# Substitutions in a nanobody against ribonuclease VapC

The target was an actinomycete VapC, a ribonuclease of the kind found in bacterial toxin–antitoxin systems. The site was almost entirely helical, a patch rich in alanine and leucine with polar and charged residues around it.

Target sequence: MTAVFIDSTILLHAAGGDHAMRAPSRRWLEAAASGGMALHASVEAGQEFLFHRLRKSTPEQATAQFGLIDGLITWHPFDEEVLRRSVALAATGALGGRDAMHAATALAAGFTEIVSADRDFDKVPGLARRDPGDLPD

Starting nanobody (VHH, 117 residues): QLQLVESGGGLVQAGGSLRLSCTASGSTDVMGWFRQGPGKEREFVASIYWGNGKTYYVDSVKGRFTISRDNAKNTLYLQMNSLKSEDTAVYYCAAIGVFLPYEVSHWGKGTRVTVSS

Structure prediction before any mutation:
């Protein structure tokens, strides 16, 4: 089983409206649902997803939807170590905002790759970006 | 195309058990059960990922209902124990979007469960 770290946009595009990354993002989640892949994400990505769905649907629908993605994702914590790594990444100018948190979480969890359409992740030392369109076989 | 056929509904006394079955004519990634009680909207009950077998339940049925599958028979099951009058509903088998339970691509015709007190 292949372990893969994703940023929050995979979840957001999969659940969102019409967008070029919707179908690729859904295929990553389908690969996980079929049992061929283990998806990993930061707890921050989980919070971003839940907040997005709460704005778009009823609380009952949003929490049920979260329950489904919770069955596909291994969550990684946000703690002081991740925070300090995020600050170090921001200091280089490579990443800002929540992207720095996603990259820091991936690195802290021992990943060397992140699935994201955001090319700013290409600037992160120790982390390679995989385009969502490059689906695993 | 994909066809879903439910069975196993019936009349049961409170505290009793029923097992619902749903046979699918083809493959899908996520299957689940919905129910519609009298005067209520159709609501999500439980789901199972076909490939990895992971399940999700709404709080009102946790510990009482068990969803399962038989991949060889393309059959989805819902074991309902400790039934309550509020479980009275038409139960629908559904093919669900991967993590969008209210994006249902295919519905069964439903099977009626009546729980008498």
């Amino acid at each position: 089983m292949t372990a893969v770290f994703i940023d929050s946009t995979i979840l957001l595009h999969a659940a969102g409206g019409d967008h070029a990354m919707r179908a690729p993002s859904r295929r990553w989640l389908e690969a996980a649902a079929s049992g061929g892949m283990a998806l990993h994400a930061s707890v921050e990505a989980g919070q971003e997803f839940l907040f997005h769905r709460l704005r778009k649907s009823t609380p009952e629908q949003a929490t049920a939807q979260f329950g489904l993605i919770d069955g596909l994702i291994t969550w990684h914590p946000f703690d002081e170590e991740v925070l300090r790594r995020s600050v170090a990444l921001a200091a280089t100018g490579a990443l800002g905002g929540r992207d720095a948190m996603h990259a820091a979480t991936a690195l802290a969890a021992g990943f060397t790759e992140i699935v994201s359409a955001d090319r700013d992740f290409d600037k992160v030392p120790g982390l390679a970006r995989r385009d969502p369109g490059d689906l695993p076989d | 195309q994909l066809q879903l056929v439910e069975s196993g509904g019936g009349l049961v006394q409170a505290g009793g058990s029923l097992r619902l079955s749903c046979t699918a004519s083809g493959s899908t990634d996520v299957m689940g059960w919905f129910r519609q009680g009298p005067g209520k909207e159709r609501e999500f009950v439980a789901s199972i990922y076909w490939g990895n077998g992971k399940t999700y339940y709404v709080d009102s049925v946790k510990g009482r209902f068990t969803i399962s599958r038989d991949n060889a028979k393309n059959t989805l099951y819902l074991q309902m124990n400790s039934l309550k009058s509020e479980d009275t509903a038409v139960y629908y088998c559904a093919a669900i979007g991967v993590f969008l339970p209210y994006e249902v691509s295919h519905w069964g015709k439903g099977t009626r469960v009546t729980v008498s007190s």

Residues are numbered sequentially along each chain, without an antibody numbering scheme. All structures and outcomes were predicted by computation, and none was tested experimentally.

In the starting model, the binder's Val98 to Pro101 lay across target residues including Ala15, Leu29, Gln65 and Leu68, and its Glu103 formed a salt bridge with target Arg26. The binder's Phe44, Tyr49, Lys54 and Tyr56 lined the target helix carrying Ala64 to Leu72.

## Step 1: V98A

With V98A, predicted affinity stayed about the same. The binder's Val98 had rested against target Leu29, Glu30 and Ala33, whereas alanine only grazed Ala33, Leu68 and Leu72. That lost packing apparently mattered little here, and the starting design remained the running best.

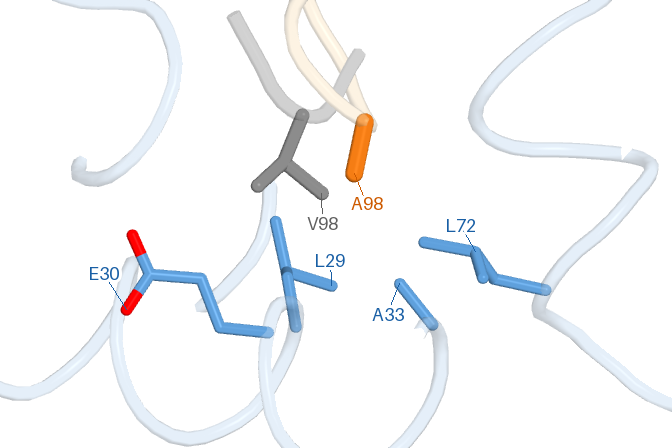
V98A beside target Leu29, Glu30, Ala33 and Leu72, with the old side chain gray, the new one orange and target residues blue. Here and below, any dashes link polar atoms that lie close in one sampled model; the text goes by what most predictions agree on, which may be fewer bonds.

## Step 2: D29S+L100N

D29S+L100N was predicted to stabilize the complex greatly. The binder's Asp29 had hardly reached target Glu30, but serine hydrogen-bonded to it. Binder Leu100 had leaned on target Ala15 and Gln65; asparagine gave up Ala15 and added a hydrogen bond to Gln65.

Removing a negative charge near a glutamate and pairing two amides could both have helped, though this step could not separate them. Both substitutions were carried forward.

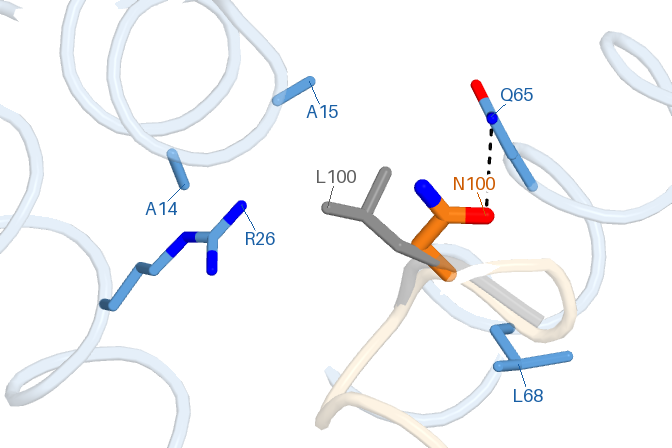
L100N with target Ala14, Ala15, Arg26, Gln65 and Leu68.

## Step 3: Y56L+P101L

The modelled interface for Y56L+P101L was worse than that of the running best. Binder Leu56 kept the tyrosine's contacts with target Gly67 and Leu68 but lost Ala64, as did binder Phe44. Target Gln65 exchanged its contacts with binder Asn100 and Pro101 for hydrogen bonds to the backbone of Phe99 and Leu101. Losing proline's rigidity may have rearranged the loop, but either substitution could have been responsible, and neither was kept.

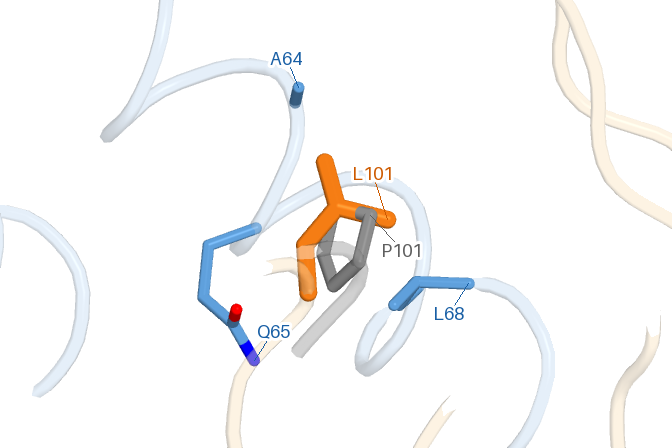
P101L with target Ala64, Gln65 and Leu68.

## Step 4: Y49I

With Y49I, affinity was expected to increase. The binder's isoleucine touched the same target residues as the tyrosine (Ala33, Leu68, Gly71 and Leu72), without the hydrogen bond to the Leu68 backbone. Binder Val30 also gained contact with Leu68. A compact aliphatic side chain probably fitted this nonpolar patch well enough to outweigh the lost bond. Ile49 joined the running best.

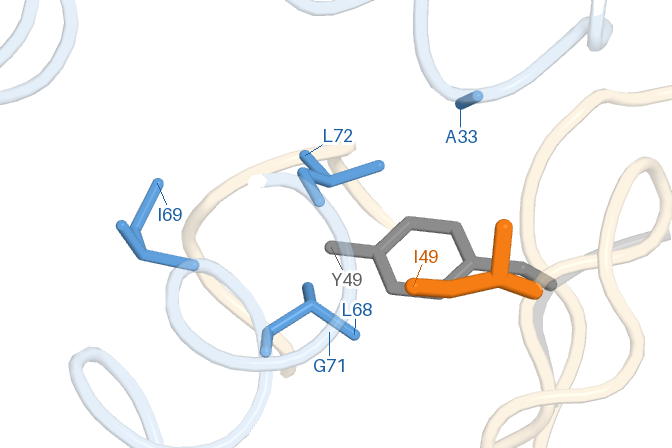
Y49I among target Ala33, Leu68, Ile69, Gly71 and Leu72.

## Step 5: I49W

I49W destabilized the predicted complex. Tryptophan retained the isoleucine's partners and restored the bond to the target's Leu68 backbone, while binder Tyr56 gained one to the backbone of target Thr63. However, a main-chain hydrogen bond between binder Gly51 and target Ala33 disappeared. The bulky ring may have displaced the neighboring loop, so the extra bonds brought no net benefit. Ile49 stayed.

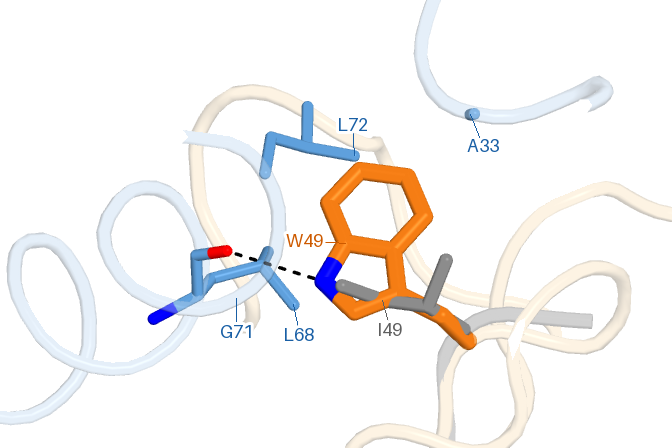
I49W among target Ala33, Leu68, Gly71 and Leu72.

## Step 6: N52D

The computed interface for N52D was far worse than the running best's. Binder Asn52 had hydrogen-bonded to the backbone of target Gly71, which aspartate only brushed, and binder Phe99 lost target Ala15. An amide can donate a hydrogen bond to a backbone carbonyl and a carboxylate cannot, which plausibly explained the cost of so small a change in shape. Asn52 was retained.

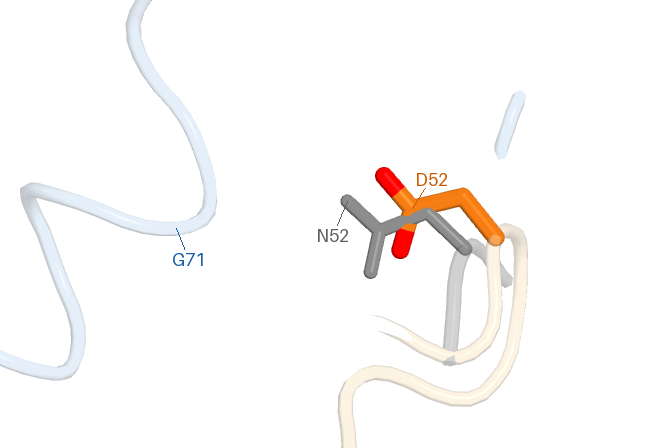
N52D beside target Gly71.

## Step 7: S29V+N52Y

With S29V+N52Y, predicted affinity fell sharply. Binder Val29 touched target Ala33, as serine did in the running best. Binder Tyr52 abandoned target Gly71, lying against Met1 and Gly35 and bonding to the Ala32 backbone. The binder's Val98 gained target Ala33, but its Gly51 lost the bond to that residue and its Phe99 lost Ala15. Disrupted backbone bonding was a plausible cause, although valine's share was unresolved. The pair was dropped.

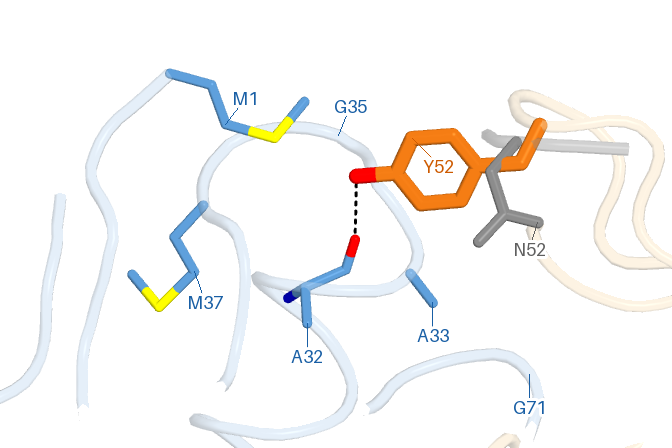
N52Y with target Met1, Ala32, Ala33, Gly35, Met37 and Gly71.

## Step 8: V30I+I49L

V30I+I49L strongly destabilized the modelled complex. Binder Ile30 added target Ala33 to the valine's contact with Leu68, while binder Leu49 lost both, keeping only Gly71 and Leu72. Leucine's different branching may have fitted poorly, or the larger residue 30 may have crowded it out. Neither was kept.

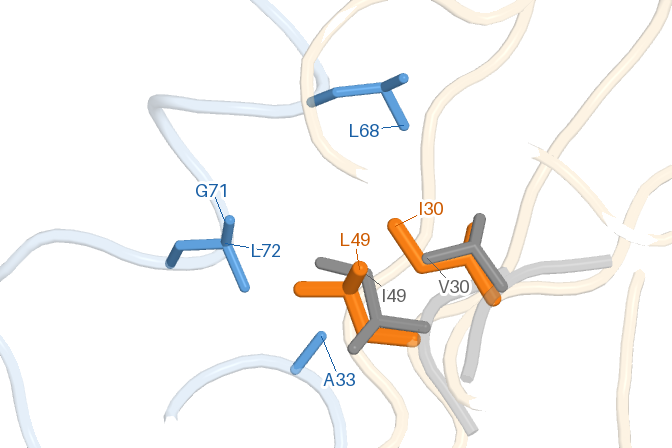
V30I+I49L with target Ala33, Leu68, Gly71 and Leu72.

## Step 9: V98S+N100L

The predicted interface for V98S+N100L fell far below that of the running best. Binder Ser98 traded valine's packing against target Leu29 and Glu30 for a hydrogen bond to Arg26, and binder residue 100 shifted from Gln65 to Ala15. The binder's Ile49 also lost target Leu68, and its Phe99 lost Arg26. Rearranging the loop's polar and nonpolar groups seemed to disturb the wider fit, and the pair was set aside.

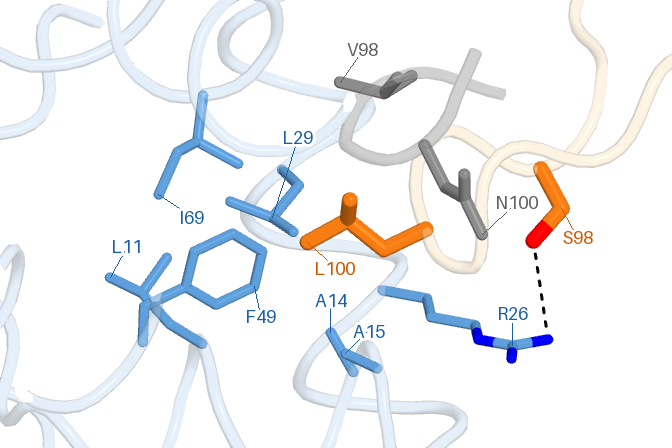
V98S+N100L, with the old binder laid onto the new pose, near target Ala15, Arg26, Leu29 and Ile69.

## Step 10: K54R+Y56H

With K54R+Y56H, affinity was expected to drop steeply. Binder Arg54 kept lysine's contact with target Gly71 and added a hydrogen bond to its backbone. Binder His56 reached only target Gly67, where tyrosine had also covered Ala64. The smaller, more polar ring may have cost useful packing, though arginine could have contributed too. The running best was unchanged.

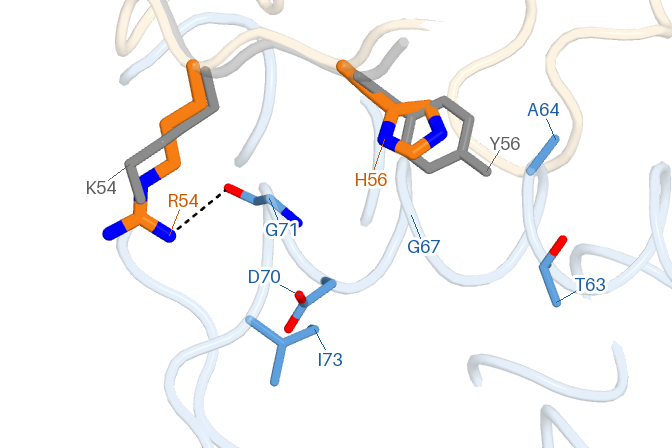
K54R+Y56H with target Thr63, Ala64, Gly67, Asp70 and Gly71.

## Step 11: S29Y+Y56H

S29Y+Y56H was predicted to destabilize the complex. Binder Tyr29 lay against target Glu30 as well as serine's partner Ala33, while binder His56 again lost target Ala64. The repeated loss cast suspicion on histidine, although it was never tried alone. This pair was also discarded.

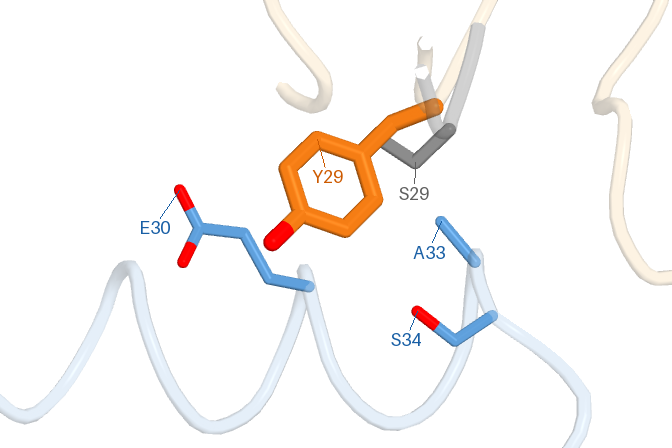
S29Y beside target Glu30, Ala33 and Ser34.

## Step 12: F99V

The modelled interface for F99V was better than that of the running best. Binder Phe99 had been touching target Ala14, Ala15 and Arg26. Valine kept both alanines, left the arginine and reached Leu29, Phe49 and Ile69. The smaller side chain apparently settled more readily into this hydrophobic recess, and it was carried forward.

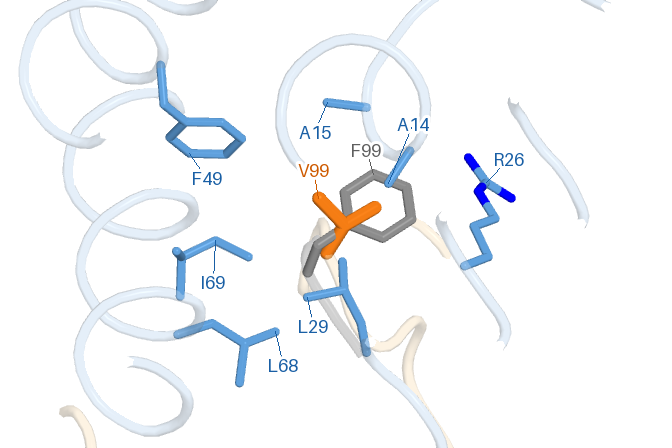
F99V among target Ala14, Ala15, Arg26, Leu29, Phe49 and Ile69.

## Step 13: G51S

With G51S, computed affinity was essentially unchanged. Like glycine, the binder's serine hydrogen-bonded to the backbone of target Ala33, and it also touched Ser34. There seemed to be room for a small side chain but no clear reward, so Gly51 stayed.

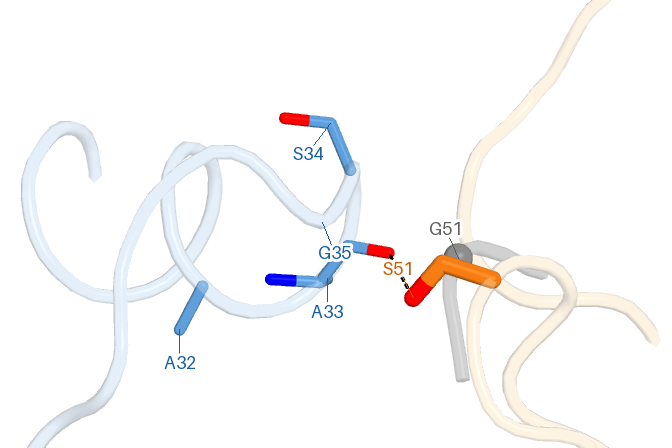
G51S beside target Ala32, Ala33, Ser34 and Gly35.

## Step 14: N100L

N100L destabilized the predicted complex. The binder's leucine kept asparagine's contact with target Gln65 and added Ala15, so packing alone did not explain the result. An amide may simply be a better neighbor for glutamine. This isolated reversal suggested that Asn100 had contributed in step 2, and it was retained.

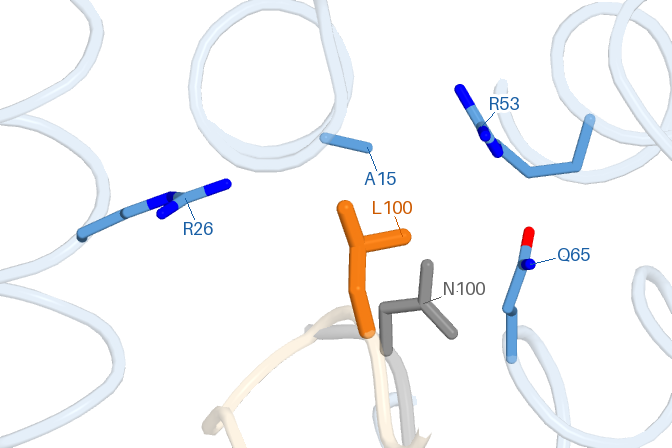
N100L with target Ala15, Arg26, Arg53 and Gln65.

## Step 15: Y56N

The computed interface for Y56N was worse than the running best's. Binder Asn56 still touched target Gly67 but replaced the ring's packing against Ala64 with a hydrogen bond to its backbone. Small helical residues leave a flat surface that probably favors a broad ring, consistent with the leucine and histidine variants. Tyr56 stayed.

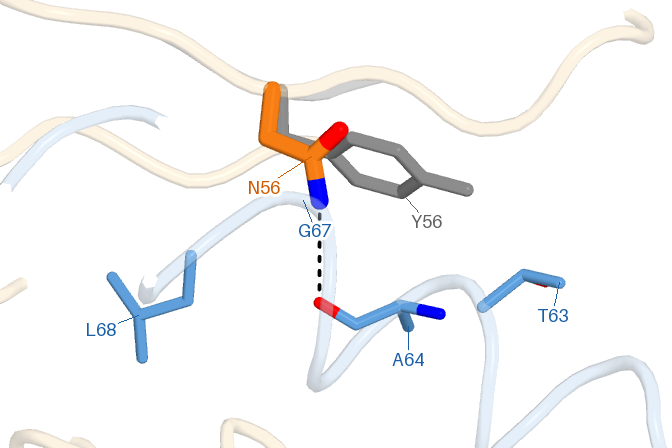
Y56N with target Thr63, Ala64, Gly67 and Leu68.

## The final design: D29S+Y49I+F99V+L100N

The best variant overall came from step 12. It was predicted to be far better than the start, and its interface was modelled with confidence.

Final sequence: QLQLVESGGGLVQAGGSLRLSCTASGSTSVMGWFRQGPGKEREFVASIIWGNGKTYYVDSVKGRFTISRDNAKNTLYLQMNSLKSEDTAVYYCAAIGVVNPYEVSHWGKGTRVTVSS

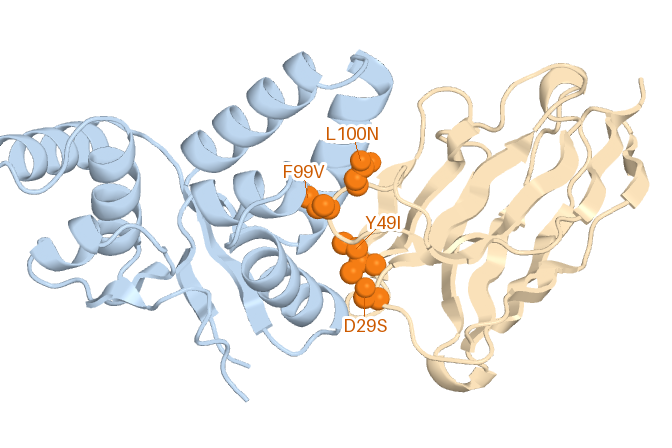
The whole final complex, with the target pale blue, the binder pale orange and the side chains that differ from the start as orange spheres.

## What this target wants from a binder

The predictions favored compact, branched hydrophobic side chains at the center: binder Ile49 against target Ala33, Leu68, Gly71 and Leu72, and binder Val99 among target Ala14, Ala15, Leu29, Phe49 and Ile69. Aromatics did less well at both positions, whereas binder position 56 preferred tyrosine over target Ala64 and Gly67.

Around these, they favored neutral polar residues: binder Asn52 at the backbone of target Gly71, Asn100 beside target Gln65 and, less certainly, Ser29 near target Glu30. Binder position 51 tolerated serine, and position 98 tolerated alanine in the starting design. The binder's Phe44, Tyr102 and Glu103 made contacts but were never varied.

The predictions argued against aspartate at binder position 52, tryptophan at 49, leucine at 100 and smaller replacements for Tyr56. An added hydrogen bond was no guarantee of improvement, particularly when existing packing or backbone bonds were lost along with it.